The target is a CheY-like response regulator receiver domain protein from Novosphingobium. Its site combines a helix bearing hydrophobic and acidic side chains with a neighbouring strand, a loop and a second helix.

Target sequence: MTATIKEPPLVLVVEDGLLVAMAIEDALLERGFGVQVATTLARAEEIITQNLPQAALLDLQLPDGHSVELARRLHEAGCRVAISSALDSGEVFESCHFAARFGKPASPDLLADWVASVTDAGMPNPACPSPGTG

Starting nanobody: QVQLVESGGGLVQAGGSLRLSCAASGSIFSDNVMGWYRQAPGKQRELVAAIDDEGSTKYADSVKGRFTISRDNAKNTVYLQMNSLKPGDTAVYYCNLYDSEDDIVGNYWGQGTQVTVSS

Predicted complex (target, then binder):
């Protein structure tokens, strides 16, 4: 029986540097993910309205602000979130303890491996009795 | 709509050189990356080289020192100079445009040009 191949899980990448975004997309596509890329928070919000991703890779600093509020909304919706930042962004990360953290420059393969690991688990929230977000 | 047309592929002996060209036409925004990917039979497509509109470049480790990417922004054309070719460089080479339109990225591909390196 031919397998019922569903649409690949969607990963959102929010990154304003196109060479960086391209490298991340390549690593994700190599692992079988669907990818959409936005270069601003405003456009990322539009993408999310159309299709909630299973995981999101967010640059902390974008042309139209910090991605902290977007990260929180994605997390509350069940999306697995990682934030990439320069090392001097520690205080901003205190409000995003739910997100995986990667220092820049982050390896595209490392980011894609993280996505694979959190989407392979298939669980939006482990069996921990925390506030219920993953 | 964007179209990408590759040229310059062919058959060459190991140690030889080829120069690929790709002309992009249509609605192309100033903030973009042009590049070359390749795919050999039974293998995944891999990045070979990329160059952004400001001239910053990225190369696969397997081609560094042998391949050079360049672009002519006035012509929306990207070039790949391939020197010291090896049989392992045999693949279909695809031109790629990675273009930010209204802050959402579009990813456009040419039809590919065959490069065959004989031993």
């Amino acid at each position: 029986m031919t397998a019922t191949i569903k649409e690949p899980p969607l990963v959102l990448v929010v990154e304003d540097g196109l060479l960086v975004a391209m490298a991340i997309e390549d690593a994700l596509l190599e692992r079988g993910f669907g990818v959409q890329v936005a270069t601003t928070l405003a456009r990322a919000e539009e993408i999310i309205t159309q299709n909630l991703p299973q995981a999101a890779l967010l640059d902390l600093q974008l042309p139209d602000g910090h991605s902290v509020e977007l990260a929180r909304r994605l997390h509350e919706a069940g999306c697995r979130v990682a934030i990439s930042s320069a090392l001097d962004s520690g205080e901003v990360f205190e409000s995003c303890h739910f997100a995986a953290r990667f220092g820049k420059p982050a390896s595209p393969d490392l980011l894609a491996d993280w996505v694979a690991s959190v989407t392979d688990a298939g669980m939006p929230n482990p069996a921990c009795p925390s506030p219920g977000t993953g | 709509q964007v179209q990408l047309v590759e040229s310059g592929g062919g058959l060459v002996q190991a140690g030889g050189s080829l120069r690929l060209s790709c002309a992009a036409s249509g609605s192309i925004f100033s903030d973009n990356v042009m590049g070359w990917y390749r795919q050999a039979p039974g293998k995944q497509r891999e990045l070979v080289a990329a160059i952004d509109d400001e001239g910053s470049t990225k190369y696969a480790d397997s081609v560094k020192g042998r391949f050079t990417i360049s672009r002519d922004n006035a012509k929306n054309t990207v070039y790949l100079q391939m020197n010291s070719l090896k049989p392992g460089d045999t693949a279909v080479y695809y031109c790629n445009l990675y273009d930010s339109e209204d802050d959402i990225v579009g990813n456009y591909w040419g039809q590919g040009t065959q490069v065959t390196v004989s031993s």

Numbering runs sequentially along each chain. All structures and binding outcomes here are computed predictions, with no measurements behind them.

## Round 1

Is changing the binder's asparagine 32 to leucine, serine 100 to tryptophan and aspartate 102 to threonine expected to increase affinity?

No; a large decrease is expected, and the starting design stays. Ser100 lay against the target's Leu18, and Asp102 formed a salt bridge with its Arg43. Crowding or lost charge pairing may be responsible, but the variant cannot be placed reliably.

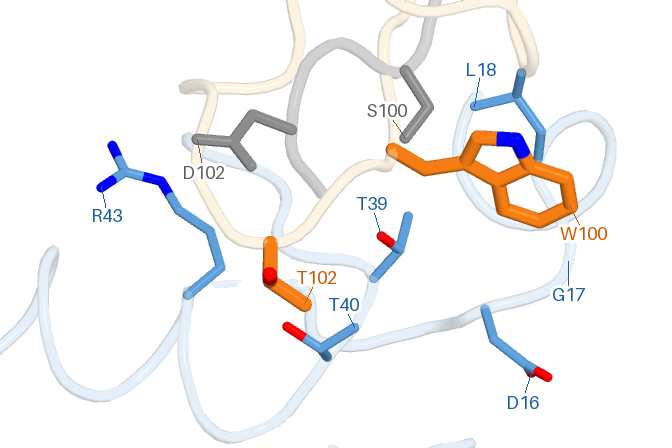
Serine 100 to tryptophan and aspartate 102 to threonine, with old side chains gray, new ones orange and target residues, including Leu18 and Arg43, blue. These views use one predicted model apiece and draw its polar contacts as dashes; the text follows the consensus of the predictions, so the two can differ.

## Round 2

Does changing alanine 50 to leucine, tyrosine 98 to methionine and aspartate 103 to histidine improve, impair or maintain binding?

It likely impairs binding severely, so the changes are dropped. Ala50 touched the target's Met22, while Tyr98 and Asp103 hydrogen-bonded to its Glu25 and Thr39, respectively. With all three disturbed, no dependable binding position emerges.

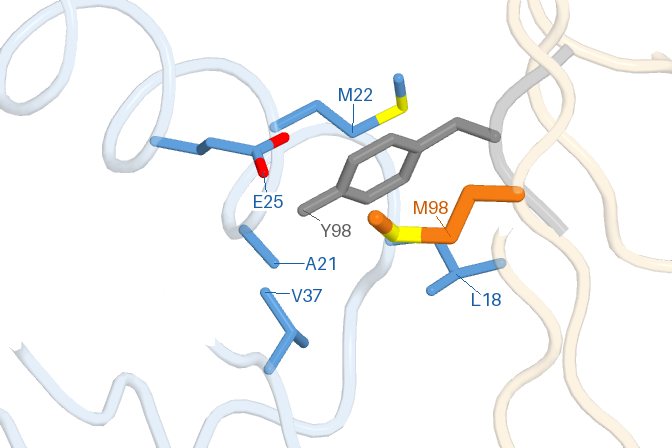
Tyrosine 98 to methionine, near the target's Ala21, Met22 and Glu25.

## Round 3

What does changing serine 56 to asparagine and tyrosine 98 to tryptophan do to binding?

It strengthens predicted binding, and both changes carry forward. Trp98 gives up tyrosine's hydrogen bonds but spreads across the target's Glu25 and Val37 as well as Leu18, Ala21 and Met22. The broader ring plausibly helps, since position 56 only grazes the target's Leu19 either way, though neither change is tested alone.

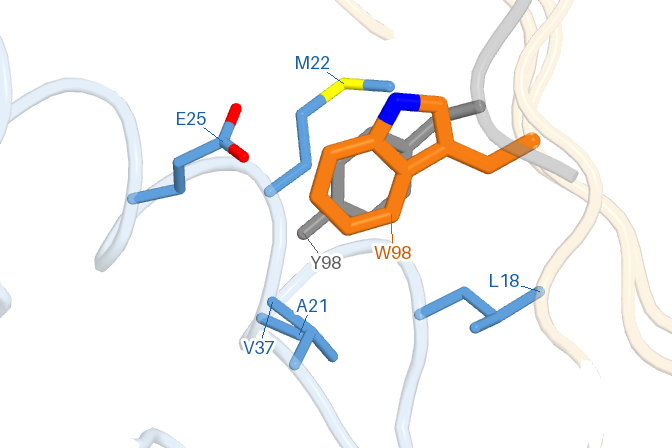
Tyrosine 98 to tryptophan, among the target's Leu18, Met22, Glu25 and Val37.

## Round 4

Valine 33 to tryptophan, asparagine 56 to tyrosine and isoleucine 104 to proline: keep or toss?

Toss; predicted binding worsens greatly, with no trustworthy model of the complex. Val33 nestled against the target's Leu18, Leu19 and Met22, where tryptophan may not fit. Proline could also distort CDR3, the binder's third binding loop.

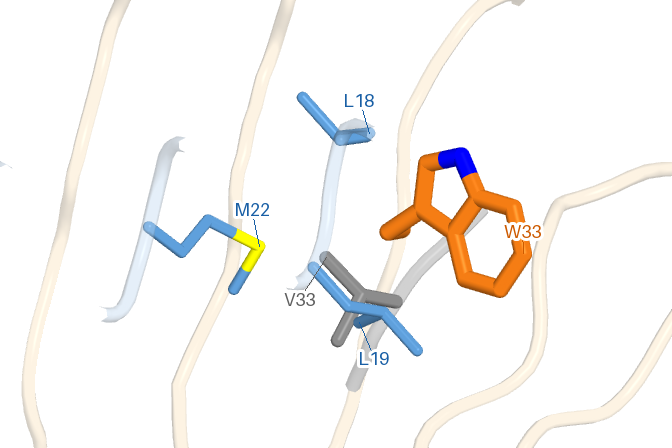
Valine 33 to tryptophan, beside the target's Leu18, Leu19 and Met22.

## Round 5

Should changing aspartate 52 to asparagine, serine 100 to tyrosine and aspartate 103 to serine raise affinity?

No; a steep fall is expected, and round 3's design stays. The old residues contacted the target's Leu19, Leu18 and Thr40. The binder now sits differently, with Asn52 at the target's Met22 and Asp26, Tyr100 at its Ala23, Pro108 and Asp109, and Ser103 at its Leu110. These contacts seem a poor substitute.

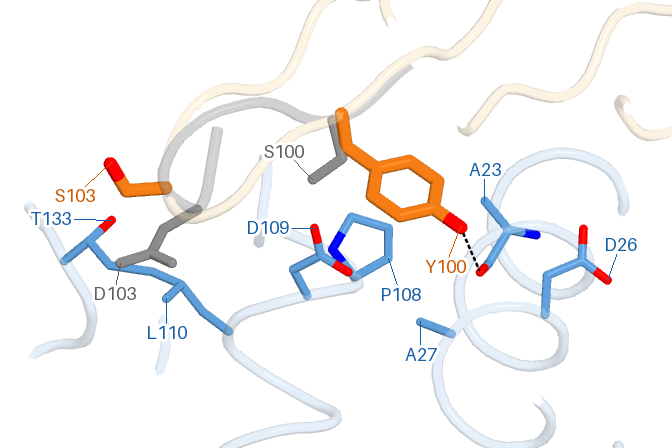
Serine 100 to tyrosine and aspartate 103 to serine near the target's Ala23, Pro108 and Leu110, with the old binder overlaid on the new pose.

## Round 6

Is binding improved, impaired or maintained by changing lysine 58 to arginine, tryptophan 98 to tyrosine and asparagine 107 to arginine?

Likely improved, making this the best design so far. Position 107, previously without a steady partner, now forms salt bridges with the target's acidic Glu25 and Asp26. Tyr98 hydrogen-bonds to the target's Glu25 and helix backbone, while Arg58 keeps the target's Ala23 but leaves Leu19. Charge pairing and hydrogen bonding may both contribute.

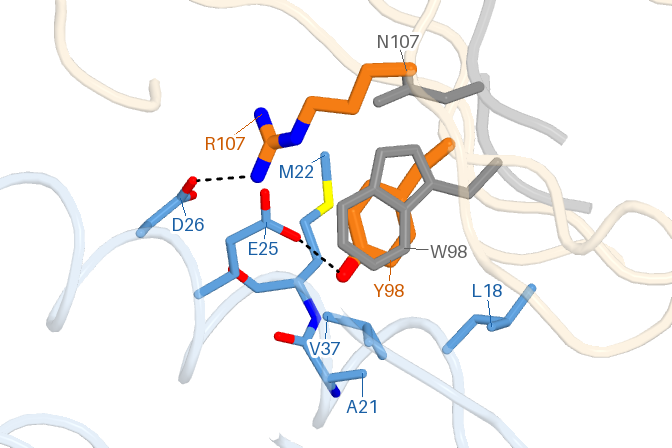
Tryptophan 98 to tyrosine and asparagine 107 to arginine, by the target's Met22, Glu25 and Asp26.

## Round 7

What happens to binding on changing isoleucine 28 to valine, aspartate 31 to asparagine and serine 100 to aspartate?

It is predicted to strengthen, and all three are kept. Asp100 retains serine's contact with the target's Leu18 and adds packing and a hydrogen bond at its Thr39, a possible source of the gain. Position 31 still touches the target's Leu18, and position 28 has no lasting contact.

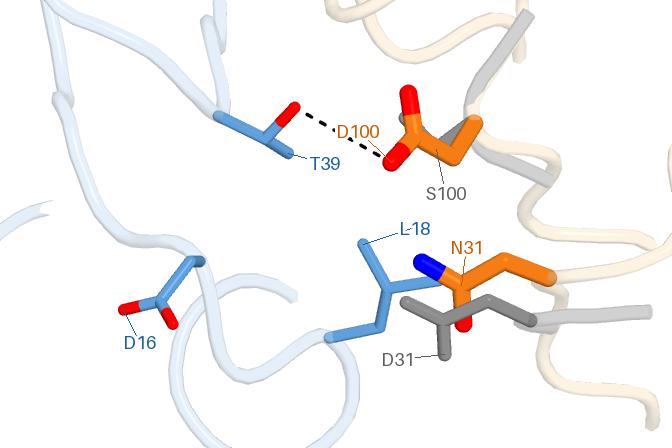
Serine 100 to aspartate and aspartate 31 to asparagine, near the target's Leu18 and Thr39.

## Round 8

Aspartate 52 to proline, aspartate 103 to arginine and arginine 107 to tyrosine: keep or discard?

Discard; modelled binding is far worse, and the binder's placement becomes uncertain. Tyrosine cannot form Arg107's salt bridges, and arginine at 103 may repel the target's Arg43, against which Asp103 rested. Proline might also disturb position 52's contact with the target's Leu19.

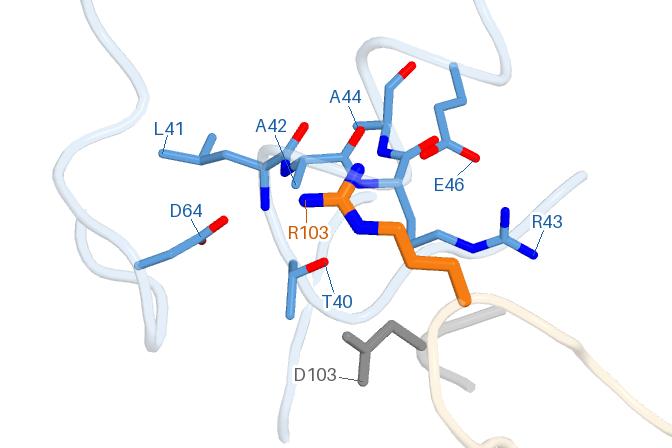
Aspartate 103 to arginine near the target's Thr40 and Arg43, with the variant overlaid on the earlier pose.

## Round 9

Is higher affinity expected from changing asparagine 32 to methionine and valine 33 to tryptophan?

No; a large drop is expected, and neither is kept. Asn32 only brushed the target's Leu18, whereas Val33 sat on its hydrophobic patch. Both Trp33 variants lack a reliable bound structure, suggesting limited room, although each carries other changes.

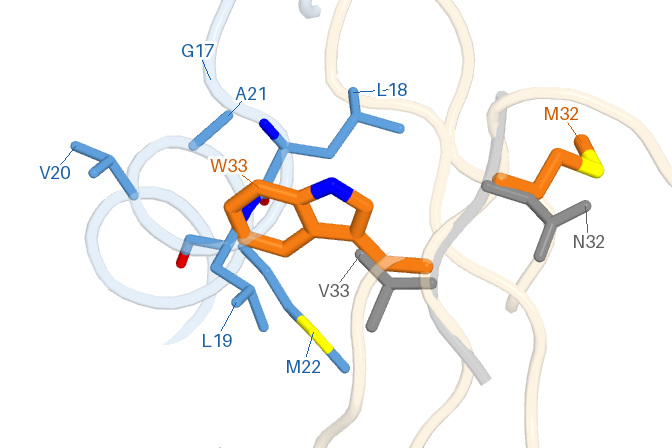
Valine 33 to tryptophan and asparagine 32 to methionine, overlaid on the earlier pose near the target's Leu18, Leu19 and Met22.

## Round 10

Will changing glutamate 101 to glutamine, aspartate 103 to asparagine and arginine 107 to lysine improve, impair or maintain binding?

It likely impairs binding, so round 7's design stays. Asn103 loses the hydrogen bonds to the target's Thr39 and Thr40, and Lys107 pairs with its Asp26 but no longer Glu25. Position 101 has no steady contact either way. Even conservative changes can apparently unravel polar contacts.

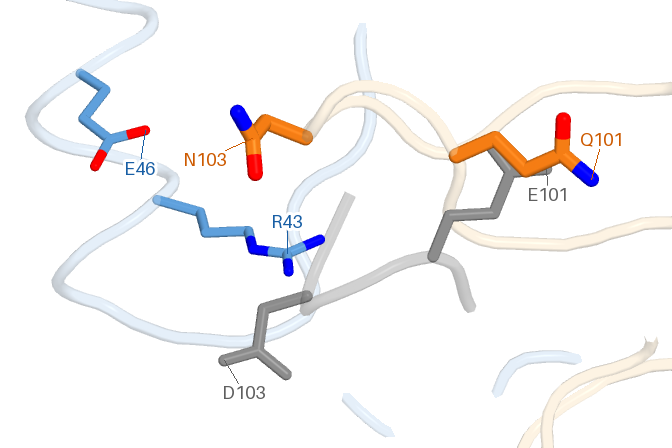
Aspartate 103 to asparagine and glutamate 101 to glutamine, with the target's Arg43 and Glu46 and the old binder overlaid on the new pose.

## Round 11

How does changing phenylalanine 29 to serine, aspartate 53 to isoleucine and glycine 106 to glutamine affect binding?

It strengthens computed binding, and all three carry forward. None of these positions steadily touches the target before or after, and the binder's Asn31 loosens from the target's Leu18. The contacts do not explain the gain.

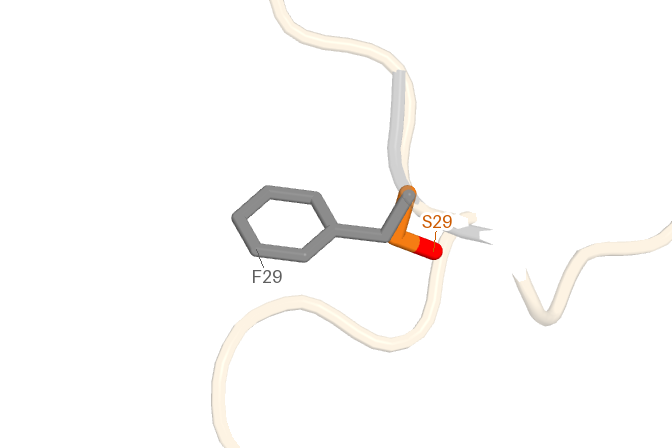
Phenylalanine 29 to serine, with no target residue close enough to draw.

## Round 12

Threonine 57 to tyrosine and tyrosine 98 to isoleucine: keep or toss?

Toss; predicted binding worsens sharply. Ile98 touches only the target's Met22, losing tyrosine's hydrogen bonds and its packing with the target's Leu18, Ala21 and Glu25. That seems the likelier cause, as position 57 just skims the target's Leu19 in both designs.

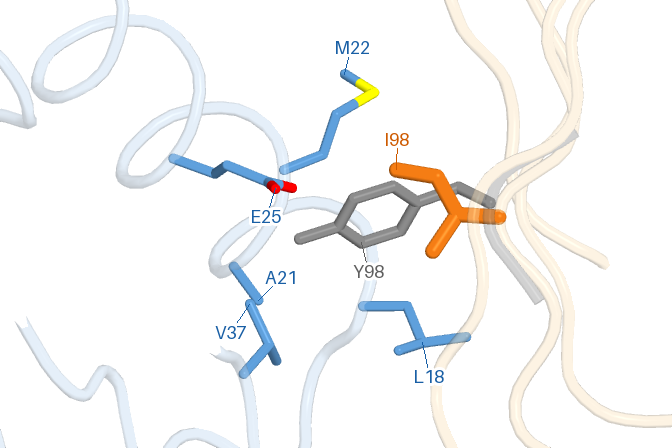
Tyrosine 98 to isoleucine, by the target's Leu18, Ala21, Met22 and Glu25.

## Round 13

Is changing asparagine 31 to serine and arginine 58 to glutamine expected to increase affinity?

No; little difference is expected, and the best design so far stays. Position 58 trades the target's Ala23 for its Leu19, perhaps an even exchange, while position 31 remains at the fringe of the target's Leu18.

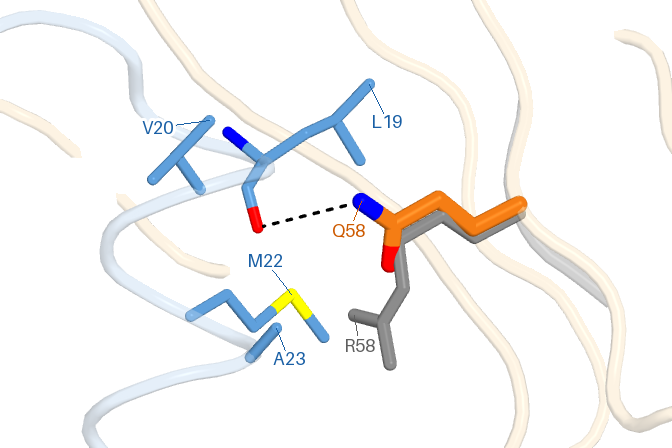
Arginine 58 to glutamine, near the target's Leu19 and Ala23.

## Round 14

Does changing aspartate 103 to glutamate and valine 105 to phenylalanine help, harm or maintain binding?

It likely harms binding greatly, and both are dropped. Glu103 keeps most of aspartate's contacts, and Phe105 reaches beyond the target's Val37 to its Leu18, Ala21 and Thr39. However, the binder's Tyr98 loses its hydrogen bonds to the target's backbone, and Asp100 its bond to the target's Thr39. Added bulk may displace these neighbours.

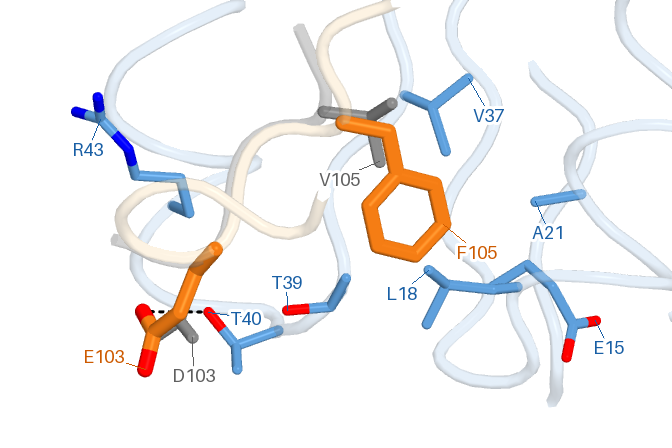
Aspartate 103 to glutamate and valine 105 to phenylalanine, near the target's Val37, Thr39 and Arg43.

## Round 15

What does changing tyrosine 98 to tryptophan and aspartate 103 to leucine do to binding?

It weakens predicted binding, so neither is kept. Trp98 gains the target's Val37 but loses the hydrogen bonds to its helix backbone. Leu103 abandons the target's Thr39 and Thr40 and lies against its Arg43, Glu46 and Ile47. Since tryptophan was tolerated in round 3, leucine is the stronger suspect, though the surrounding design now differs.

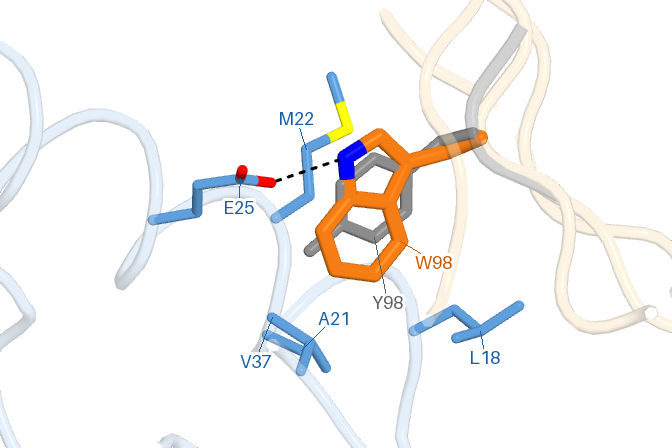
Tyrosine 98 to tryptophan, beside the target's Ala21, Met22, Glu25 and Val37.

## What does this target want from a binder?

The overall best is round 11's design, which builds on rounds 3, 6 and 7 and is predicted to bind far better than the start.

Final sequence: QVQLVESGGGLVQAGGSLRLSCAASGSVSSNNVMGWYRQAPGKQRELVAAIDIEGNTRYADSVKGRFTISRDNAKNTVYLQMNSLKPGDTAVYYCNLYDDEDDIVQRYWGQGTQVTVSS

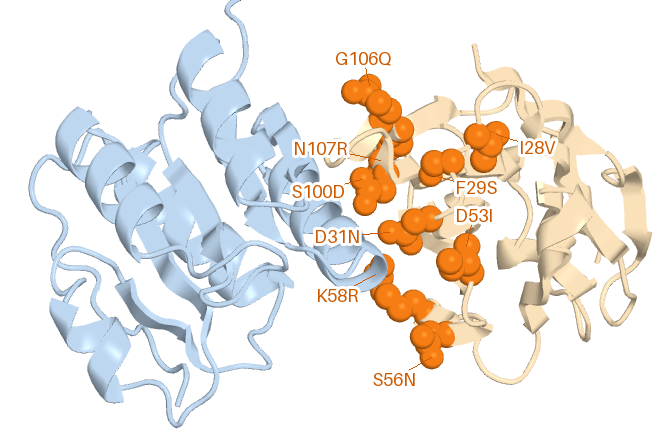
The final complex, with the target pale blue, the binder pale orange and side chains that differ from the start as orange spheres.

The predictions favor compact binder residues, Val33 and Ala50, on the target's hydrophobic patch of Leu18, Leu19 and Met22. They favor an aromatic ring at binder position 98, where tyrosine supplies both packing and hydrogen bonds. The target's Glu25 and Asp26 suit a long positive side chain that reaches both, as Arg107 does, while the binder's Tyr37 also hydrogen-bonds to Asp26.

Along the target's strand and loop, the favored design uses short aspartates at 100 and 103 to hydrogen-bond with the target's Thr39 and Thr40, and Val105 to pair backbones with its Val37. Every variant replacing Asp103 fares worse.

The predictions also discourage large aromatics at 33, 100 and 105, and nonaromatic residues at 98. Because the changes always come in groups, these preferences remain inferences.